User: Here is a nanobody designed against a DUF2187 domain-containing protein from Bacillota.

Starting design: EVQLLESGGGEVQPGGSLRLSCAASGFTFSDAWMSWYRQAPGKQREWVSTIDLDGDTYYAESVKGRFTISRDNAKNTLYLQMSSLRAEDTAVYYCAKWGYPPGSNEPGGYDYWGQGTLVTVKP

Target: MEKEKLHIGDQVTCSVKEDMDAPFEGVVEKVYENSALLSITQYASADRTHAMELNHKIVVSLARMKMAKKQAHQAKEA

In silico complex, binder last:
């Protein structure tokens, strides 16, 4: 993921096996140089305890995320 | 309403293969992330594999290299090709559709589940 393409409120797909067993979705709260702070919004039920331990917030490297595919309708500003 | 029906389970010897299918209805199949979970007797339900809208696939470490998730959007069908099966793969396998959390209060794993199909790998 290129930093310039990522904005606050974007929905992204992430895979961070160190913290979450399955891939998950998040909404961008803040963009840094090589990472972003996400609110975890959707995750596998197996990861419920992991998400609660993280208080549904996680900093993820831009290399481990991609835009959620369903941008076709329109992006909503957060 | 979301309906998911798994099939293809059965008994198999160690090292064997099975292909599971999940017939989906009640939603736009191509717009949904689809997953497989499994639950062995006396254990919690465990995530197995996910396929997203781009066709990217994700696997639990315990099944990586042995299982392949795929989807056929024209047939509204999700598949799990299982190979090199082991006794520890014995479980009821569930097809799951991810739902979006309602509102803004609580994120979560709001999965819709099928009834499951039993896979037994003989010891």
């Amino acid at each position: 993921m290129e930093k310039e393409k990522l904005h606050i409120g974007d929905q992204v797909t992430c895979s961070v096996k160190e913290d979450m067993d399955a891939p998950f979705e998040g909404v961008v709260e803040k963009v840094y140089e090589n990472s972003a702070l996400l609110s975890i919004t959707q995750y596998a039920s197996a990861d419920r305890t992991h998400a609660m331990e993280l208080n549904h917030k996680i900093v993820v490297s831009l290399a481990r995320m991609k835009m959620a595919k369903k941008q076709a309708h329109q992006a909503k500003e957060a | 309403e979301v309906q998911l029906l798994e099939s293809g389970g059965g008994e198999v010897q160690p090292g064997g293969s099975l292909r599971l299918s999940c017939a989906a209805s009640g939603f736009t199949f191509s717009d949904a992330w689809m997953s497989w979970y499994r639950q062995a007797p006396g254990k919690q339900r465990e995530w197995v594999s996910t396929i997203d809208l781009d066709g990217d696939t994700y696997y639990a470490e315990s099944v990586k290299g042995r299982f392949t998730i795929s989807r056929d959007n024209a047939k509204n069908t999700l598949y799990l090709q299982m190979s090199s099966l082991r006794a520890e793969d014995t479980a009821v396998y569930y097809c799951a559709k991810w739902g979006y959390p309602p509102g803004s209060n609580e994120p979560g794993g709001y999965d819709y589940w099928g009834q499951g199909t039993l896979v037994t790998v003989k010891p």

How does it sit?

Expert: Every structure and binding outcome here is a computed prediction, with nothing measured in an assay. Numbering runs sequentially along each chain.

The binder's Trp33, Trp47, Thr50 and Tyr58 gather around target Pro23. In CDR2, Asp52, Asp54 and Asp56 form salt bridges with target Lys66, while CDR1's Asp31 pairs with target Lys70. CDR3 lies along the target from Thr41 to Ala44.

User: Binder Leu53 rests on target Lys69 and Lys70, Pro107 on target Thr41 and His56, and Asp111 grazes target Ala44 and Ser45. Is predicted binding better after Leu53→Asp, Pro107→Leu and Asp111→Glu, or not?

Expert: Better, yes, and this candidate becomes the baseline. Asp53 and Leu107 make only light contact, but Glu111 settles against target Ala44 and Ser45, hydrogen-bonding to the serine's backbone and side chain. Its longer reach may help, though the three swaps share the credit.

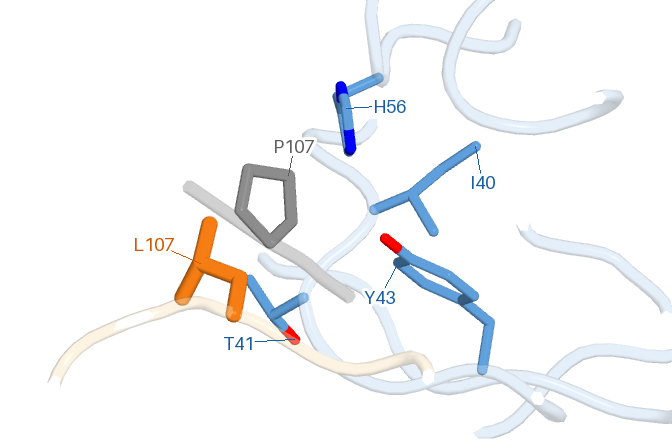
Pro107→Leu near target Ile40, Thr41, Tyr43 and His56, with the old side chain gray, the new one orange and target residues blue. Here and below, any dashes link polar atoms that lie close in one sampled model; the text goes by what most predictions agree on, which may be fewer bonds.

User: Phe29 in CDR1 has no lasting target contact. Is Phe29→Val predicted to gain affinity?

Expert: No, predicted affinity is about the same, so the baseline stays. Valine also finds no steady partner, which probably explains the tolerance, although binder Asp53 now rests on target Lys69.

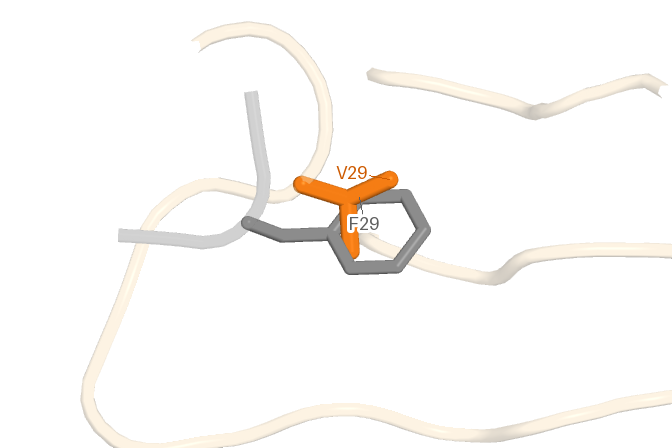
Phe29→Val, with no target residue near enough to draw.

User: Binder Thr50 touches target Pro23, Asp54 pairs with target Lys66, and Glu111 bonds to target Ser45. Is weaker binding expected with Thr50→Phe, Asp54→Gln and Glu111→Tyr?

Expert: Yes, far weaker binding is predicted. No reliable pose emerges. Crowding at target Pro23 and the loss of two acidic contacts are both plausible causes.

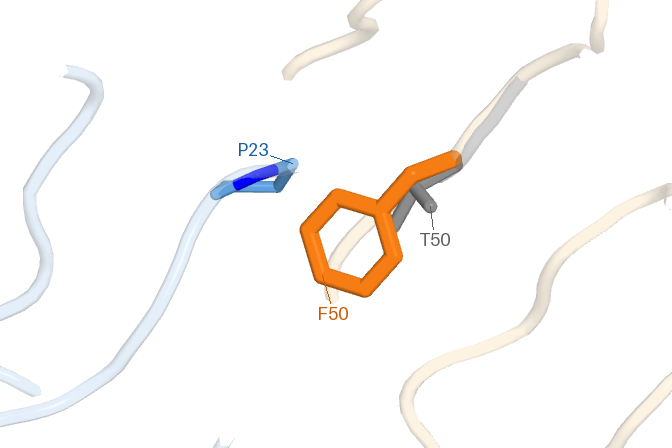
Thr50→Phe laid onto the baseline's pose beside target Pro23.

User: Binder Asp53 brushes target Lys69 and Lys70, Tyr110 brushes target Tyr43 and Arg48, and Glu111 holds target Ala44 and Ser45. What consequence do Asp53→Leu, Tyr110→Leu and Glu111→Asp have?

Expert: Predicted binding becomes weaker. Leu53 lies against target Lys69 and Gln71, while Leu110 loses target Arg48. Asp111 keeps the bonds to target Ser45 but loses Ala44. Shortening the two CDR3 side chains may cost more than Leu53 adds.

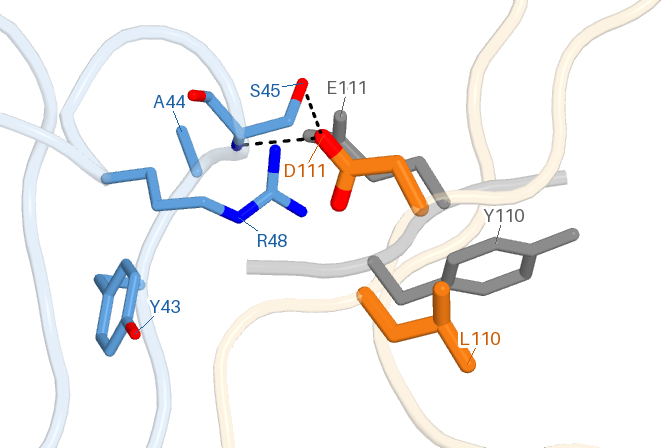
Glu111→Asp and Tyr110→Leu with target Tyr43, Ala44, Ser45 and Arg48.

User: CDR2's Asp54 pairs with target Lys66 and leans on Lys69. Would Asp54→Ile alone hurt the binder's grip?

Expert: Yes, it is predicted to weaken binding greatly. Isoleucine still touches target Lys69 but cannot form the salt bridge, and binder Gly109 loses its backbone hydrogen bond to target Arg48. This lysine-rich patch seems to need the charge, even with other aspartates nearby.

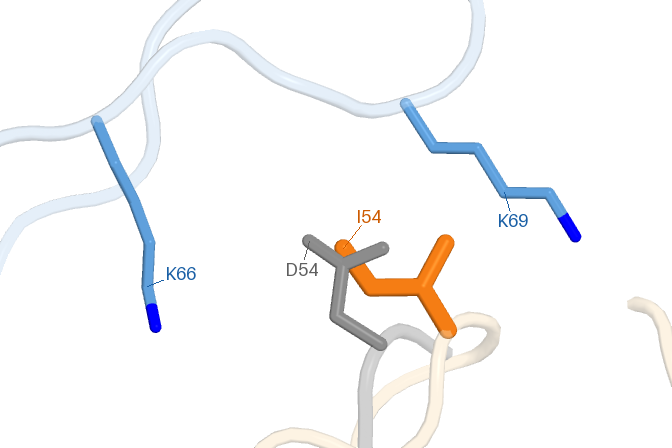
Asp54→Ile beside target Lys66 and Lys69.

User: Binder Tyr58 lies on target Ser15 and Pro23, Tyr59's backbone bonds to target Lys17, and Glu111 bonds to target Ser45. Is binding better after Tyr58→Met, Tyr59→Trp and Glu111→Leu, or not?

Expert: It's predicted to be far worse, and the binder cannot be placed with confidence. Methionine removes a ring from the target's proline, and leucine cannot make glutamate's hydrogen bonds. Either might matter, as might the bulkier Trp59.

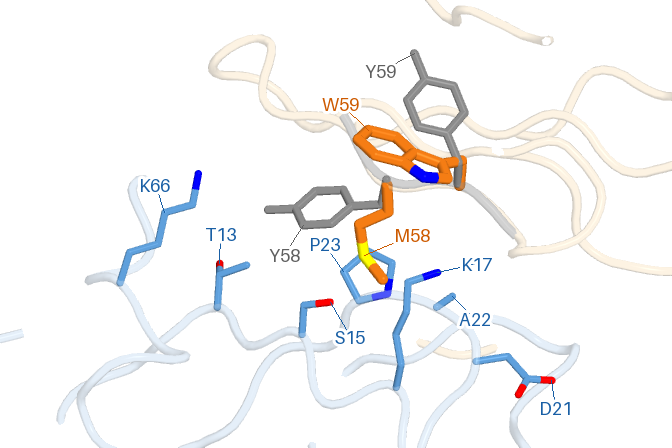
Tyr58→Met and Tyr59→Trp laid onto the baseline's pose near target Ser15, Lys17 and Pro23.

User: Binder Asp53 grazes target Lys69 and Lys70, Trp98 covers target Tyr43 and Ala44, and Gly109's backbone bonds to target Tyr43 and Arg48. Do Asp53→Leu, Trp98→Tyr and Gly109→Pro bring a gain in affinity?

Expert: No, they reduce predicted affinity. Leu53 meets target Lys69, and Tyr98 keeps only target Ala44. Pro109 presses against target Tyr43 through Ser45 and Arg48, but without glycine's hydrogen bonds. Proline has no backbone NH to donate, which may outweigh gains elsewhere, such as binder Gly99 bonding to target Gln42.

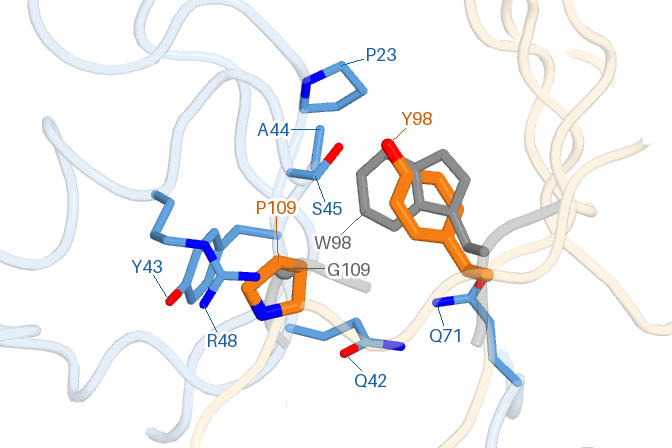
Gly109→Pro and Trp98→Tyr near target Gln42, Tyr43, Ala44, Ser45 and Arg48.

User: With binder Asp53 only skimming target Lys69 and Lys70, is Asp53→Tyr expected to bind less well than the baseline?

Expert: No, comparable binding is predicted, and the swap is not kept. Tyrosine hydrogen-bonds to the backbone of both lysines, and CDR1 picks up contacts with the target's tail at Ala75, Lys76 and Ala78. The contacts don't explain why this brings no benefit.

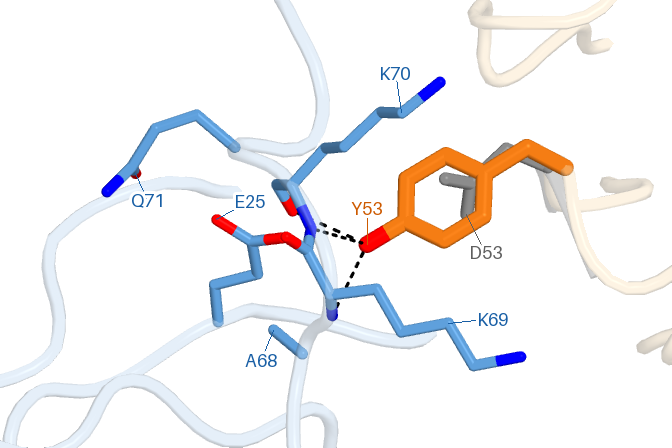
Asp53→Tyr near target Glu25, Lys69, Lys70 and Gln71.

User: Binder Tyr58 sits on target Ser15 and Pro23, Tyr100 grazes target Gln42, and Tyr110 grazes target Tyr43 and Arg48. What do Tyr58→Val, Tyr100→Phe and Tyr110→Trp do to binding?

Expert: Predicted binding becomes much weaker, with no dependable pose. Valine may be too short to cover target Pro23, but its effect can't be separated from the two CDR3 swaps.

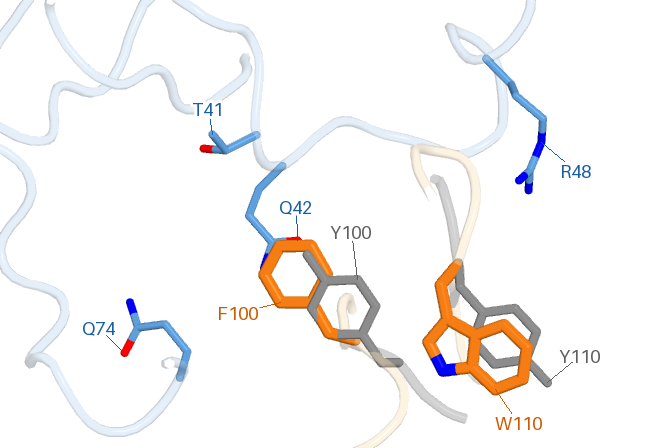
Tyr100→Phe and Tyr110→Trp laid onto the baseline's pose near target Thr41, Gln42, Arg48 and Gln74.

User: Binder Ala32 has no steady partner, Leu107 brushes target Thr41 and Tyr43, and Glu111 bonds to target Ser45. Would Ala32→Ser, Leu107→Pro and Glu111→Asp hurt the grip?

Expert: Yes, they are expected to weaken it. Ser32 stays unengaged and Pro107 returns to target Thr41 and His56. Asp111, however, loses steady contact, and binder Gly109 loses its bond to target Arg48. Those missing polar contacts are a likely cause.

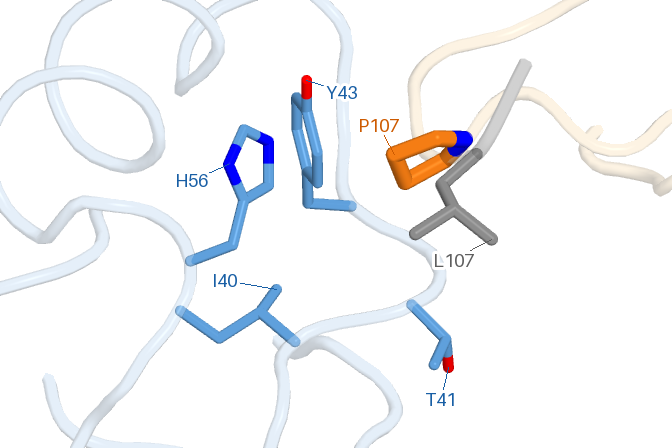
Leu107→Pro with target Ile40, Thr41, Tyr43 and His56.

User: Binder Asp31 now only grazes target Lys70, Tyr58 rests on target Ser15 and Pro23, and Gly108 pairs backbones with target Thr41. Is binding better after Asp31→Pro, Tyr58→Phe and Gly108→Ala, or not?

Expert: It's far worse in the prediction, and the placement is too uncertain to read contacts. An added methyl could disturb the backbone pairing, proline could bend CDR1, or the tyrosine's hydroxyl could matter.

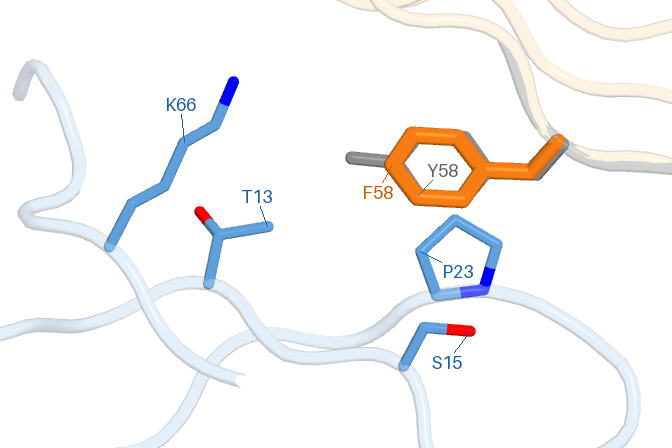
Tyr58→Phe with target Thr13, Ser15, Pro23 and Lys66.

User: Binder Phe29 and Gly99 lack steady contacts, and Leu107 lightly meets target Thr41 and Tyr43. Do Phe29→Val, Gly99→Glu and Leu107→Ile gain affinity?

Expert: Yes, predicted affinity improves, and all three enter the baseline. Val29 and Glu99 have no steady partner, while Ile107 rests on target Thr41. The pose shifts, with binder Gly103's backbone bonding to target Gln11 and Glu25, and binder Asn105 to that same glutamine. Since Phe29→Val alone changes little, the CDR3 swaps may be reseating the loop.

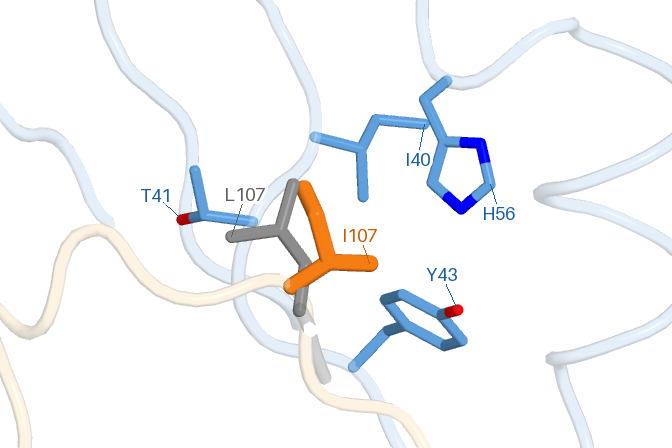
Leu107→Ile with target Ile40, Thr41, Tyr43 and His56.

User: CDR3's Trp98 now spans target Gln42, Tyr43 and Ala44. Is weaker binding predicted with Trp98→Val?

Expert: Yes, much weaker binding is expected. Valine makes no lasting contact, and framework Tyr37 comes away from target Ala46. The broad indole ring apparently covers a surface that a small branched side chain cannot reach.

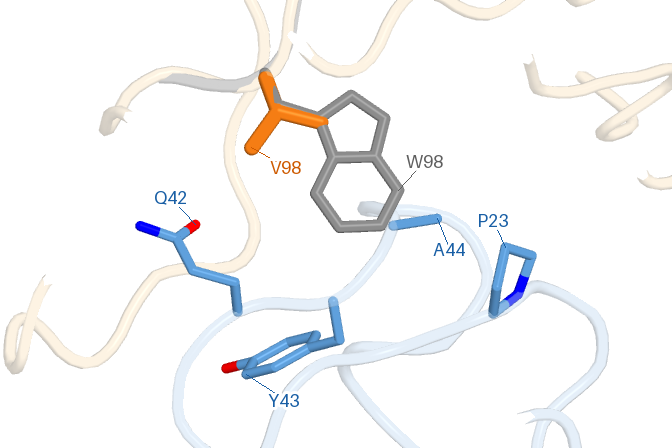
Trp98→Val with target Pro23, Gln42, Tyr43 and Ala44.

User: CDR3's Tyr100 lies against target Gln42. What consequence does Tyr100→Lys have?

Expert: Predicted binding becomes stronger, and this candidate is the new baseline. Lysine keeps the contact with target Gln42, so a ring seems unnecessary. Binder Ser104 gains a backbone bond to target Gln11, and Ile107 reaches target His56. A slimmer, flexible side chain may let the loop fit more closely.

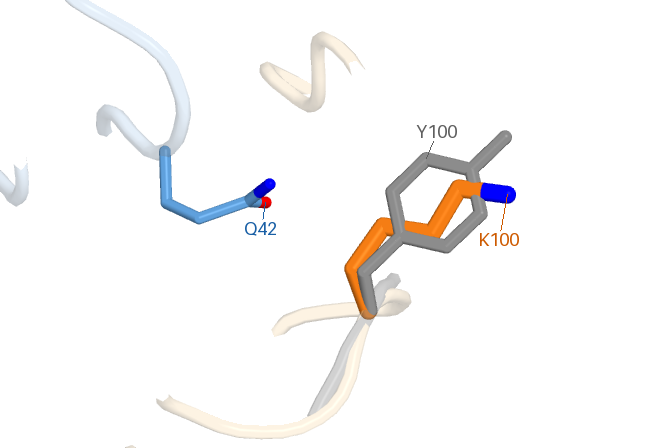
Tyr100→Lys beside target Gln42.

User: CDR3's Glu111 bonds to both the backbone and side chain of target Ser45. Would Glu111→Asp alone hurt the grip?

Expert: Yes, modelled binding weakens sharply. Aspartate keeps only the side-chain bond. Binder Gly103 loses its bonds to target Gln11 and Glu25, and Ser104 its bond to target Gln11. The charge is unchanged, so reach appears to matter, perhaps by positioning the whole loop.

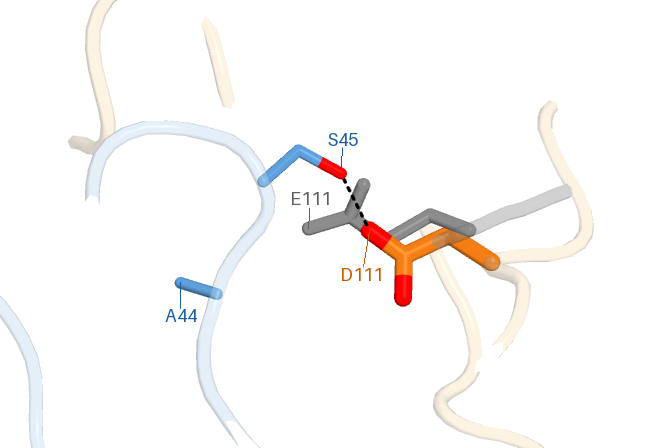
Glu111→Asp beside target Ala44 and Ser45.

User: At that same contact with target Ser45, is binding better after Glu111→Asn, or not?

Expert: It's predicted to be far worse, with no trustworthy pose. Asparagine is both shorter and neutral, so the result fits a need for glutamate's length and possibly its charge.

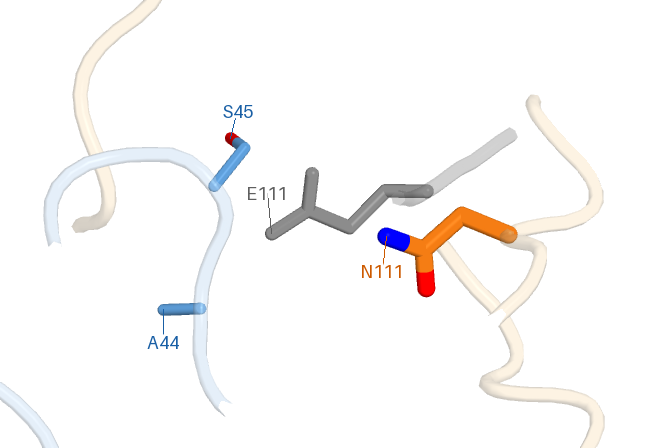
Glu111→Asn beside target Ala44 and Ser45.

User: Binder Asp54 pairs with target Lys66, Tyr58 covers target Ser15 and Pro23, and Ser104's backbone bonds to target Gln11 and Gln42. Do Asp54→Gln, Tyr58→Ile and Ser104→Arg raise affinity?

Expert: No, they greatly reduce predicted affinity and leave the pose unresolved. Losing the charge at binder position 54 is a reasonable suspect given Asp54→Ile, though the missing ring or bulky arginine may contribute.

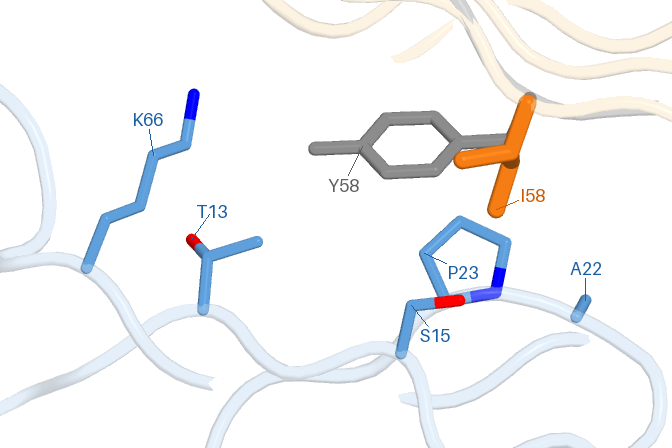
Tyr58→Ile laid onto the baseline's pose near target Thr13, Ser15, Ala22, Pro23 and Lys66.

User: CDR3's Tyr110 rests against target Arg48. Is Tyr110→Leu expected to bind less well than the baseline?

Expert: Yes, far weaker binding is predicted. Leucine finds no steady contact, and two backbone bonds go: binder Gly109 to target Arg48, and binder Ser104 to target Gln42. Aromatic rings pair well with arginine's flat, charged end, so tyrosine may hold it in place for the neighbouring bond.

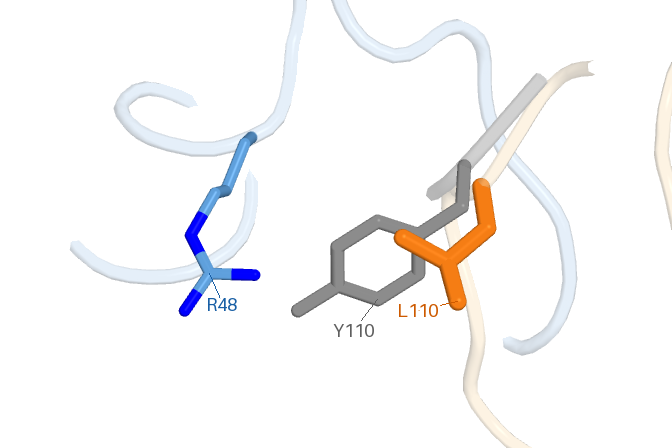
Tyr110→Leu beside target Arg48.

User: Which design comes out best overall?

Expert: The baseline reached with Tyr100→Lys: EVQLLESGGGEVQPGGSLRLSCAASGFTVSDAWMSWYRQAPGKQREWVSTIDDDGDTYYAESVKGRFTISRDNAKNTLYLQMSSLRAEDTAVYYCAKWEKPPGSNEIGGYEYWGQGTLVTVKP

Relative to the start, it carries Phe29→Val, Leu53→Asp, Gly99→Glu, Tyr100→Lys, Pro107→Ile and Asp111→Glu. It is predicted to bind far better, and its interface is modelled with confidence.

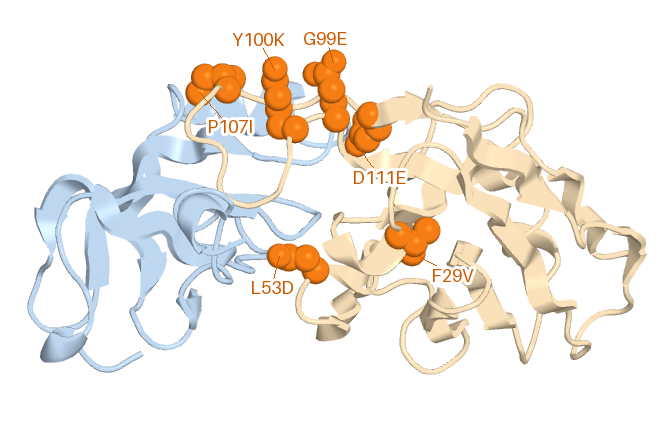
The whole final complex, with the target pale blue, the binder pale orange and side chains that differ from the start as orange spheres.

User: What does this target want from a binder?

Expert: The predictions favor acidic CDR2 residues around target Lys66: Asp52, Asp54 and Asp56, with direct evidence for Asp54. They also keep binder Trp33, Trp47, Thr50 and Tyr58 around target Pro23. Every candidate changing Thr50 or Tyr58 fares far worse, though always alongside other swaps.

In CDR3, they favor a broad aromatic at 98 over target Gln42 to Ala44, tyrosine at 110 against target Arg48, and glutamate at 111 reaching target Ser45. Single swaps support each. Binder Gly108 and Gly109 pair with the target's backbone and look best left as glycines. Lysine is preferred to tyrosine at binder position 100, apparently helping the loop meet target Gln11, while positions 29 and 53 tolerate the single swaps tried.

They argue against removing the binder's charge at 54, trading its rings at 98 or 110 for smaller aliphatic side chains, or shortening Glu111, even to aspartate.